The binder covers a mixed hydrophobic and charged surface of an MJ0042 family finger-like domain-containing protein from Lactobacillales. This surface takes in the N-terminal loop, a set of strands with exposed aromatic and acidic side chains, and a charged loop leading into a helix near the C-terminus.

The target sequence, which may be one domain of the protein, is: MLEKPLKCPNCGTYFFVDEVLNVQEHPKESMPVECPNCHHVYEKRITNGYFMTFEDREHGKYSEEAGE

The starting binder is an antibody Fv: VH: EVQLVQSGAEVKKPGSSVKVSCKASGGTLSNYLISWVRQAPGQGLEWMGGIITFSGSTNYAQKFQGRVTITADESTSTAYMELSSLRSEDTAVYYCARTDFHTLTTDIWGQGTLVTVSS VL: NFMLTQPHSVSESPGKTVTISCTRSSGDISKLLVYWYQQRPGSAPTTVIYRDDRRPSGVPDRFSGSIDSSSNSASLTISGLKTEDEADYYCQSYDSSAKEYVFGGGTKLTVL

Folding the sequences together gives this model.
């Protein structure tokens, strides 16, 4: 959860990714990381579960982050 | 206005289990991450695990995997942490904390629950 | 897997400035979001810095956080020290490979 946010290339939304792990016996698969706003598939990652995404509502609140 | 109110202190015997509650007063646990952190006497903070209340998704520190169970009841705005097979080194103050998914702010900590494990 | 290392104690006089370090043992600190907690004796922790350098509502602006990639460390800086700042301070982040939250060992701040 405490990873730096990603930027959706389709709608410009910044968002956080959380990996939700499944029960131990599930095989690893390529699963989508989707923009929480427009549902664009940002990328796929290998997991035995799935990914939840949450909009970063404080992106740009501190102007010192400009250009990141 | 929002507070996390934890259940009272407990004295337990080795080998037993404890279940600590964490209730949101004046607010909700919906759409939050609830983390459990403990602190043995004179020691630092140690993360045990957490739950995302929306999905019921849990993550546990490897040290506690198999002994800890974290649950949430959104209808009562209460999270629970159950630690089984207690030992004397599990004597600690157990804290819950709430993290907002959209700001990643850990904005509220519970008051703590002392669990004493003694023979 | 990584650890966060803090000095065991620091001290400074009222009105002065103190900096508490938090060094990542392996991997780049710049890849983390770092949190800082204050814990006064007998009390629950409170958050003073989140996401490296942000203050929750109600935290005085004399508390600041920063990241230094060259020393691979985060810092909590407290200016205009007050006696009420005497507390234990913990840094914390997330190890994505282990899927665990990681706390530093804590730093006791004494205000003399």
């Amino acid at each position: 959860m405490l990873e730096k946010p990603l930027k959706c290339p389709n709608c410009g939304t910044y968002f956080f990714v959380d990996e939700v792990l499944n029960v131990q016996e599930h095989p690893k698969e390529s699963m989508p990381v989707e923009c929480p706003n427009c549902h664009h598939v940002y990328e796929k990652r290998i997991t035995n579960g799935y990914f939840m995404t949450f909009e970063d509502r404080e992106h740009g609140k501190y102007s010192e982050e400009a250009g990141e | 206005e929002v507070q996390l109110v934890q259940s009272g202190a407990e004295v337990k015997k080795p080998g037993s289990s404890v279940k600590v509650s964490c209730k949101a007063s004046g607010g909700t646990l919906s759409n939050y991450l609830i983390s459990w952190v403990r602190q043995a006497p004179g020691q630092g903070l140690e993360w045990m695990g957490g739950i995302i209340t929306f999905s019921g998704s849990t993550n546990y520190a490897q040290k506690f995997q198999g002994r800890v169970t974290i649950t949430a009841d959104e209808s009562t705005s209460t999270a629970y942490m159950e630690l089984s097979s207690l030992r004397s080194e599990d004597t600690a103050v157990y804290y819950c904390a709430r993290t907002d998914f959209h700001t990643l702010t850990t904005d509220i900590w519970g008051q703590g629950t002392l669990v004493t494990v003694s023979s | 897997n990584f650890m966060l290392t803090q000095p065991h104690s620091v001290s400074e006089s009222p009105g002065k400035t103190v900096t508490i370090s938090c060094t990542r043992s392996s991997g780049d600190i710049s890849k983390l979001l770092v949190y800082w907690y204050q814990q006064r004796p007998g009390s629950a922790p409170t958050t003073v810095i989140y996401r490296d350098d942000r203050r929750p509502s109600g935290v005085p602006d004399r508390f600041s956080g920063s990241i230094d990639s060259s020393s691979n460390s985060a810092s909590l800086t407290i200016s205009g020290l007050k006696t009420e700042d005497e507390a234990d301070y913990y840094c914390q982040s997330y190890d994505s490979s282990a899927k665990e939250y990681v706390f530093g060992g804590g730093t006791k701040l004494t205000v003399l």

All structures and binding effects described here are predicted by computation, and none is measured. Residues are numbered sequentially along each chain, without an antibody numbering scheme. Each mutant is built on and compared with the best design so far, called the incumbent, and its substitutions carry forward only if it takes that place.

The first mutant has phenylalanine in place of light Leu33 and arginine in place of light Lys99. The verdict on predicted binding is much worse. In the incumbent, light Leu33 lies against target Leu2, Glu3 and Lys4, while light Lys99 forms a salt bridge with target Glu19 and touches target Leu21. The mutant cannot be placed reliably on the target, so its contacts are unknown and neither substitution can be singled out.

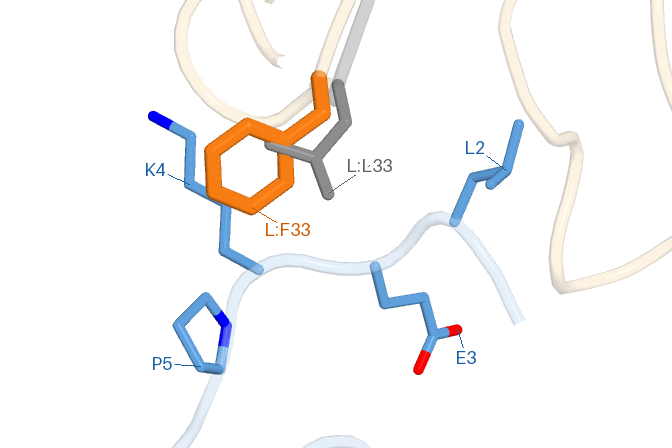
Phenylalanine in place of light Leu33, overlaid on the incumbent's pose, with the old side chain gray, the new one orange and target Leu2, Glu3, Lys4 and Pro5 blue. Each close-up shows one of several predicted models, with close polar atoms joined by dashes; a bond that most other predictions lack is treated as absent in the text.

Methionine in place of heavy Asn59, tryptophan in place of heavy His102 and valine in place of light Lys99 read as a large loss in predicted affinity. Heavy His102, in CDR-H3, rests against target Phe54 and Arg57 and hydrogen-bonds to the backbone of target Glu55 and Arg57. Heavy Asn59 only grazes target Leu21. Tryptophan may be too bulky for its site, and valine cannot form a salt bridge, but there is no dependable model of the complex to test either idea.

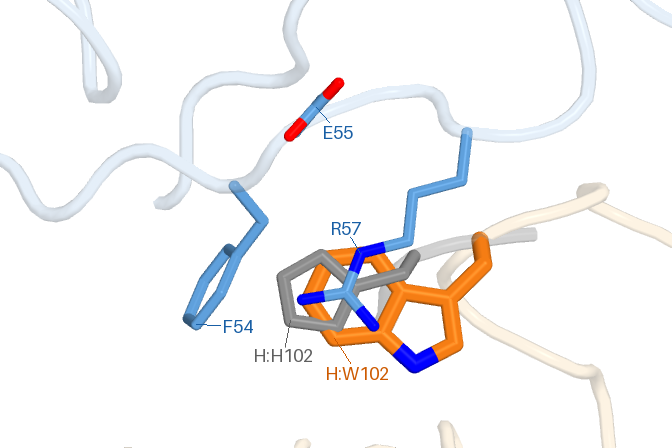
Tryptophan in place of heavy His102, with target Phe54, Glu55 and Arg57.

For lysine in place of light Arg51, the computed effect on binding is strongly unfavorable. This CDR-L2 arginine lies against target Phe16 and pairs with target Asp56. The mutant's binding geometry is uncertain, but the single substitution indicates that positive charge is not enough. Arginine's flat guanidinium group may serve an aromatic ring and a carboxylate together in a way that lysine's amine cannot.

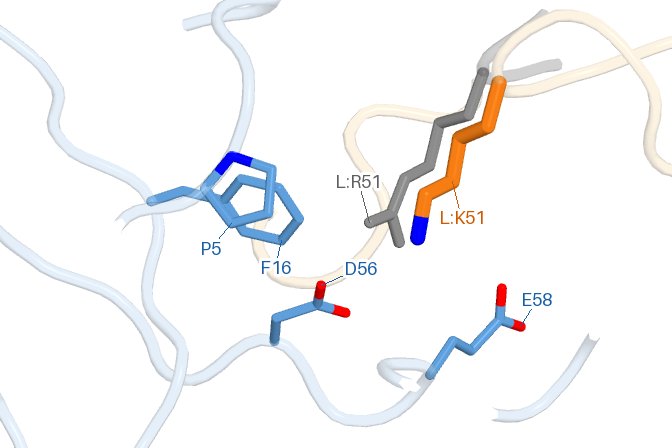
Lysine in place of light Arg51, overlaid on the incumbent's pose, with target Pro5, Phe16, Asp56 and Glu58.

With threonine in place of both heavy Ser57 and light Ser93, predicted binding holds steady. Heavy residue 57 still meets target Val20, and light residue 93 still brushes target Leu2, so both sites appear to tolerate an extra methyl group. Target Lys4 gains a backbone hydrogen bond with light Lys31 and a salt bridge with light Asp52, without evident benefit.

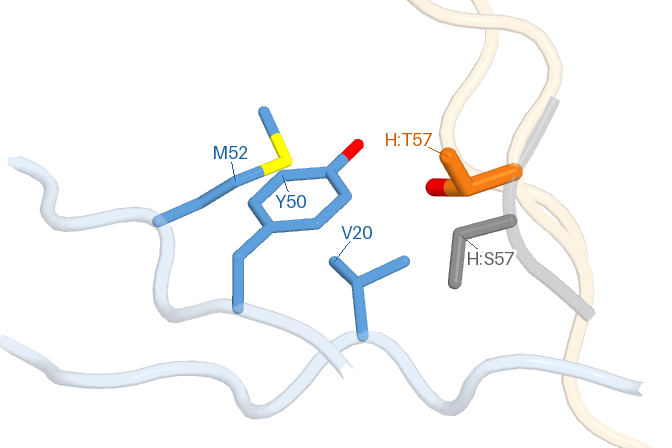
Threonine in place of heavy Ser57, with target Val20, Tyr50 and Met52.

Alanine in place of heavy His102, asparagine in place of light Leu32 and threonine in place of light Ser96 are expected to lower affinity. In the incumbent, light Ser96 hydrogen-bonds to target Glu3, and light Leu32 scarcely reaches target Lys4. Alanine lacks the ring and polar atoms that histidine presents to target Phe54 and Glu55. That is a plausible cost, although three simultaneous changes and an unresolved pose leave the cause open.

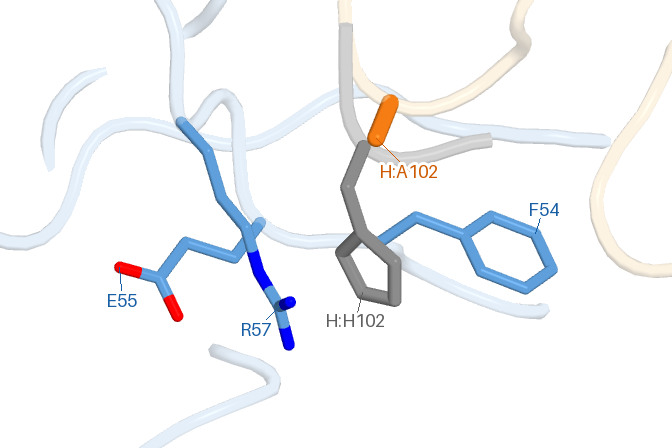
Alanine in place of heavy His102, with target Phe54, Glu55 and Arg57.

Tryptophan in place of heavy His102, paired with isoleucine in place of light Gln92, has a strongly unfavorable predicted effect. Light Gln92 has only marginal contact with target Leu2, and the mutant yields no trustworthy complex. Tryptophan now accompanies a large loss with two different sets of partners, which casts suspicion on it without isolating it.

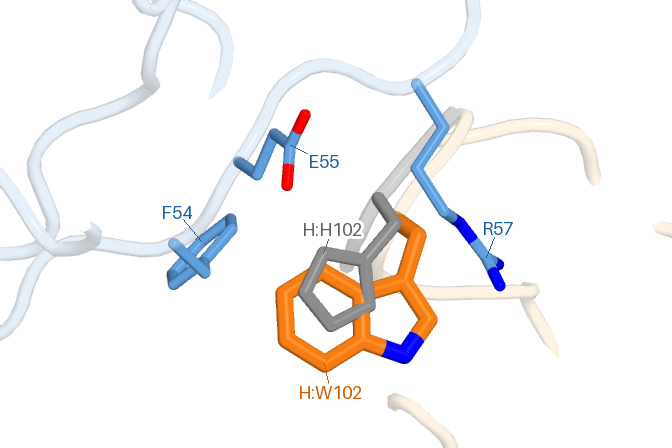
Tryptophan in place of heavy His102, beside target Phe54, Glu55 and Arg57.

For isoleucine in place of heavy Phe101, the verdict is improved binding in the prediction. The phenylalanine touches target Met1 and Phe54, whereas isoleucine keeps only the latter contact. Elsewhere, heavy Ser57 gains a hydrogen bond to target Asp18. A smaller hydrophobic side chain may let the heavy-chain loops settle more comfortably against the strands. This mutant becomes the incumbent.

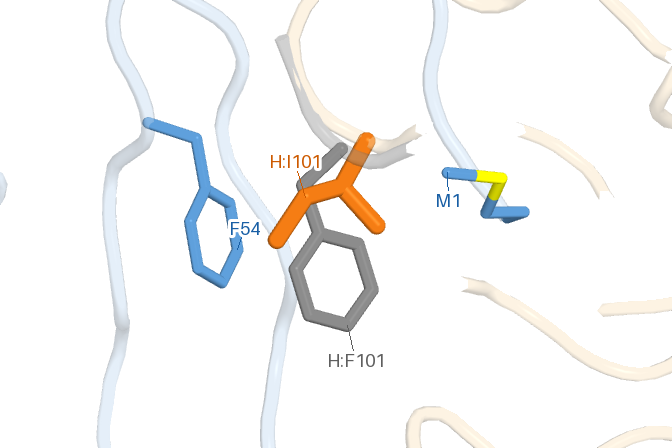
Isoleucine in place of heavy Phe101, with target Met1 and Phe54.

Valine in place of heavy His102 and glutamate in place of light Leu32 read as a steep drop in modelled affinity. No reliable new contacts can be assigned. Valine has no side-chain donor for the backbone of target Glu55, and glutamate puts a charge where leucine skims target Lys4. Either change could contribute.

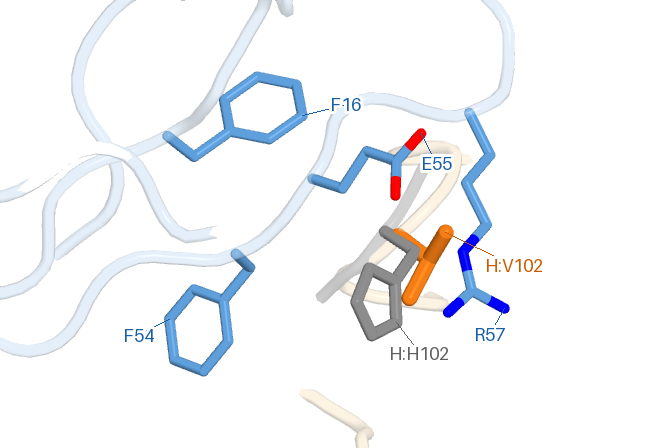
Valine in place of heavy His102, with target Phe16, Phe54, Glu55 and Arg57.

Aspartate in place of both light Ser30 and light Ser96, with phenylalanine in place of light Leu33, has a favorable computed effect on binding. Where the incumbent's leucine touches target Glu3 and Lys4, phenylalanine also reaches target Leu2 and Pro5 and forms a backbone hydrogen bond with that Leu2. Light Asp30 preserves a backbone hydrogen bond to target Lys4. Light Asp96 stays against target Glu3 but trades a hydrogen bond for a close approach of like charges.

Elsewhere, light Leu32 gains contact with target Glu3, light Arg51 loses contact with target Phe16, and light Arg54 loses its salt bridge to target Glu58. These mixed changes do not reveal which substitution helps. All three pass into the new incumbent.

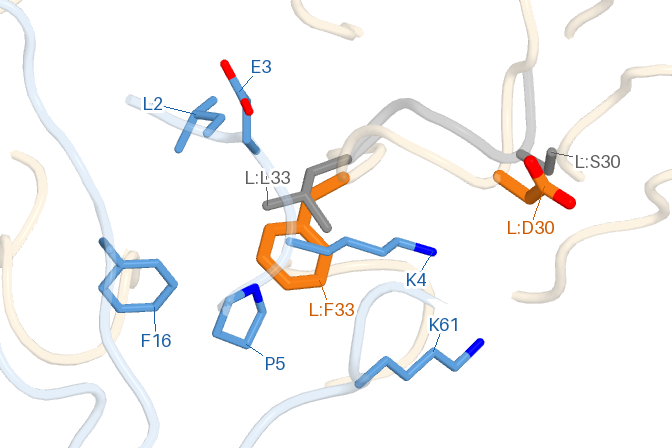
Phenylalanine in place of light Leu33 and aspartate in place of light Ser30, with target Leu2, Glu3, Lys4, Pro5, Phe16 and Lys61.

With asparagine in place of heavy His102 and glycine in place of light Asp30, the predicted verdict is steady binding. Asparagine gives up the contact with target Phe54, but keeps the hydrogen bonds to the backbone of target Glu55 and Arg57 and adds another to that arginine. This suggests that compact hydrogen bonding matters more here than a ring. Glycine retains the backbone bond to target Lys4, which needs no side chain, and light Arg54 regains its salt bridge. The incumbent stays.

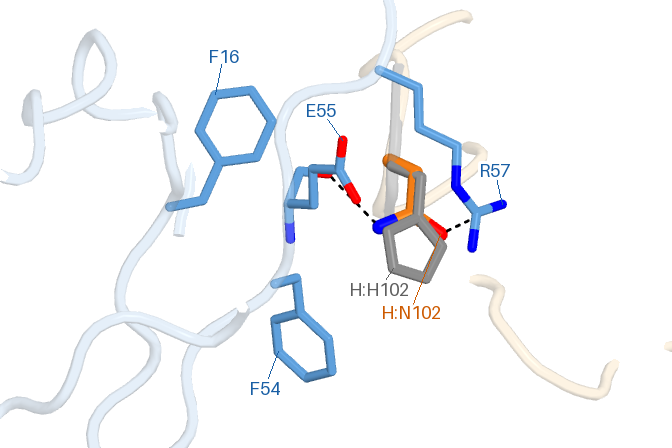
Asparagine in place of heavy His102, with target Phe16, Phe54, Glu55 and Arg57.

Glutamine in place of light Leu32 and valine in place of light Tyr35 are expected to make no real difference to affinity. Light residue 32 goes from resting on target Glu3 to skimming the N-terminal loop, and light residue 35 loses its contact with target Leu2. Light Asp96 also loses its packing against target Glu3, while light Arg54 again pairs with target Glu58. The lost contacts may be minor, or offset by that salt bridge.

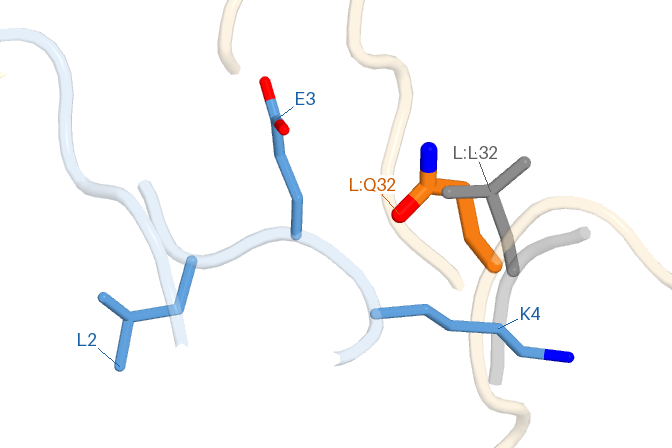
Glutamine in place of light Leu32, with target Leu2, Glu3 and Lys4.

For leucine in place of both heavy Thr105 and light Phe33, the modelled effect on binding is favorable. Heavy Thr105 just reaches target Glu58, and its replacement has no consistent target contact. Light residue 33 keeps target Glu3 and Lys4 but lets go of target Leu2 and Pro5. The substituted residues' own contacts therefore do not explain the gain. It may arise indirectly through light Arg54, which gains a salt bridge with target Glu58 and a hydrogen bond to its backbone. Both leucines carry forward.

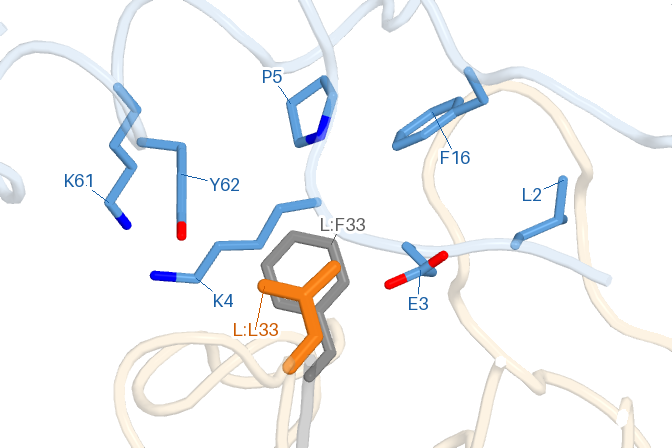
Leucine in place of light Phe33, with target Leu2, Glu3, Lys4, Pro5, Phe16, Lys61 and Tyr62.

With lysine in place of both heavy Thr103 and light Arg51, and phenylalanine in place of light Tyr101, predicted binding worsens sharply. In the incumbent, heavy Thr103 meets target Glu58, light Tyr101 meets target Met1, and light Arg51 engages target Phe16 and Asp56. The mutant's placement is too uncertain to interpret. Lysine at light 51 could account for the loss, given its earlier effect alone, so little can be concluded about the other two substitutions.

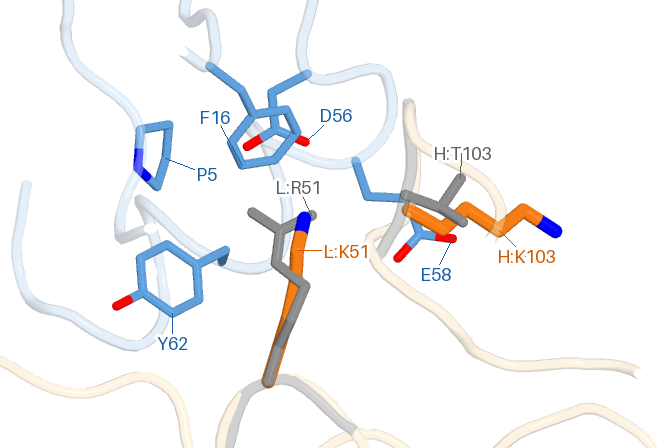
Lysine in place of light Arg51 and heavy Thr103, overlaid on the incumbent's pose, with target Pro5, Phe16, Asp56, Glu58 and Tyr62.

Phenylalanine in place of heavy Ile101 reads as a large loss in computed affinity. The ring keeps the contact with target Phe54 and adds target Leu2. New hydrogen bonds join heavy Ser57 to the backbone of target Glu19, and the backbone of light Asp30 and Leu32 to target Lys61, but light Lys99 loses its salt bridge with target Glu19. The larger side chain may shift the whole interface. Isoleucine is now preferred in two backgrounds, even though phenylalanine touches more of the target.

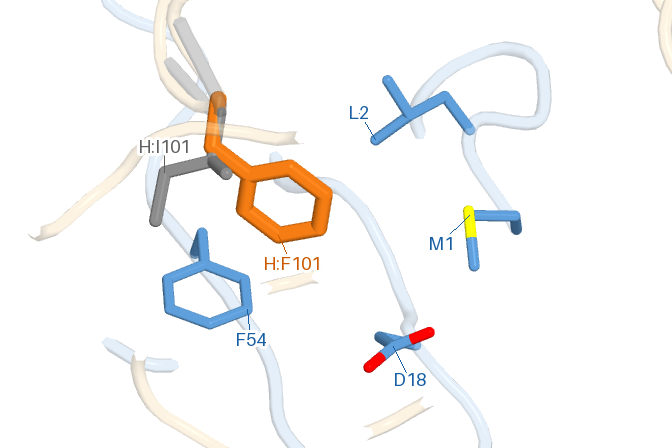
Phenylalanine in place of heavy Ile101, with target Met1, Leu2, Asp18 and Phe54.

Threonine in place of light Lys31, with phenylalanine in place of light Leu33, has essentially no predicted effect. Light residue 31 remains at the fringe of target Lys4. Light residue 33 stays against that lysine and exchanges target Glu3 for Pro5. The site appears to accept either hydrophobic side chain, and the incumbent keeps leucine.

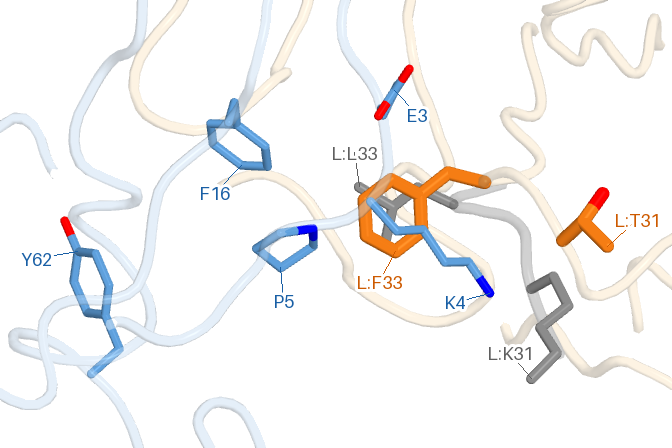
Phenylalanine in place of light Leu33 and threonine in place of light Lys31, with target Glu3, Lys4, Pro5, Phe16 and Tyr62.

For valine in place of heavy Thr53 and arginine in place of heavy His102, the verdict is much weaker predicted binding. Heavy residue 53 has no stable target contact in either form. Arginine keeps the packing and backbone pairing with target Arg57, but brings a like charge close to it and loses both the contact with target Phe54 and the hydrogen bond to target Glu55. Repulsion and the missing bond are the likelier causes, though valine could affect its own loop. A new bond from heavy Ser57 to the backbone of target Glu19 does not compensate.

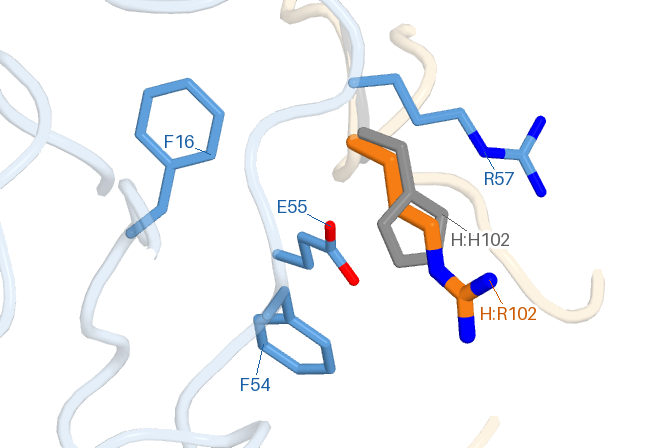
Arginine in place of heavy His102, with target Phe16, Phe54, Glu55 and Arg57.

Methionine in place of heavy Ser57 and glutamine in place of heavy Leu104 are expected to reduce affinity greatly. Methionine still touches target Val20 but lacks serine's hydrogen bond to target Asp18, and heavy Ile52 also loses contact with that aspartate. Glutamine, like leucine, lies against target Leu2 and Phe16, and it adds a hydrogen bond to the backbone of target Glu3. Burying an amide among hydrophobic groups may cost more than that bond returns, but the two substitutions cannot be separated.

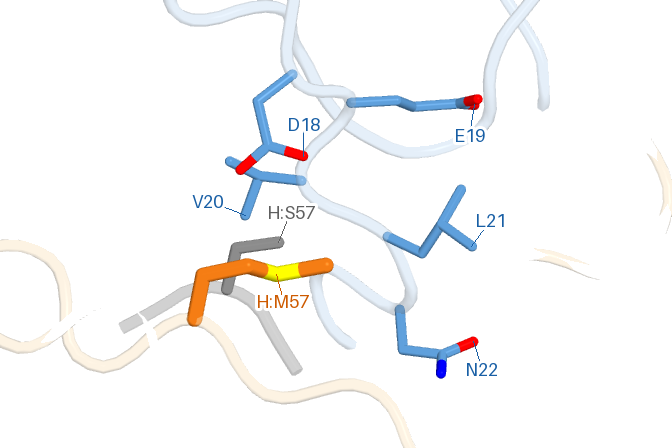
Methionine in place of heavy Ser57, with target Asp18, Glu19, Val20, Leu21 and Asn22.

The best design overall is the incumbent established by the two leucine substitutions, and it is predicted to bind far better than the start, with a confidently modelled interface. It differs from the start by heavy Ile101, heavy Leu105, light Asp30 and light Asp96. Of these, only heavy Ile101 has its benefit isolated.

Its sequence is: VH: EVQLVQSGAEVKKPGSSVKVSCKASGGTLSNYLISWVRQAPGQGLEWMGGIITFSGSTNYAQKFQGRVTITADESTSTAYMELSSLRSEDTAVYYCARTDIHTLLTDIWGQGTLVTVSS VL: NFMLTQPHSVSESPGKTVTISCTRSSGDIDKLLVYWYQQRPGSAPTTVIYRDDRRPSGVPDRFSGSIDSSSNSASLTISGLKTEDEADYYCQSYDDSAKEYVFGGGTKLTVL

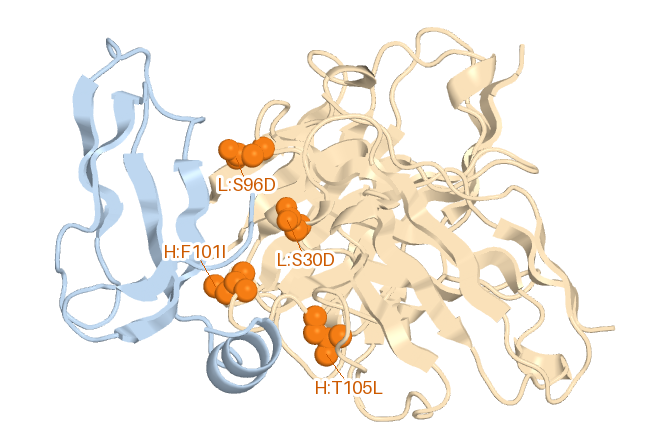
The whole final complex, with the target pale blue, the binder pale orange and the side chains that differ from the start as orange spheres.

Against this target, the predictions favor a CDR-H3 that combines aliphatic packing with compact hydrogen bonding. That means isoleucine at heavy 101 against target Phe54, and histidine or asparagine at heavy 102 to engage the backbone of target Glu55 and Arg57. On less direct evidence, they favor leucine at heavy 104 against target Leu2 and Phe16, and a small hydroxyl side chain at heavy 57 near target Asp18 and Val20.

On the light chain, they favor basic residues facing the target's acids: light Arg51 with target Asp56, light Arg54 with target Glu58, and light Lys99 with target Glu19. Only the first of these is tested alone. Leucine or phenylalanine at light 33 covers the target's N-terminal loop, while light 30, 31, 32 and 35 each tolerate some change. The clearest things to avoid are lysine at light 51 and phenylalanine at heavy 101. Mutants with several substitutions also argue against tryptophan, alanine, valine or arginine at heavy 102, and against combining methionine at heavy 57 with glutamine at heavy 104.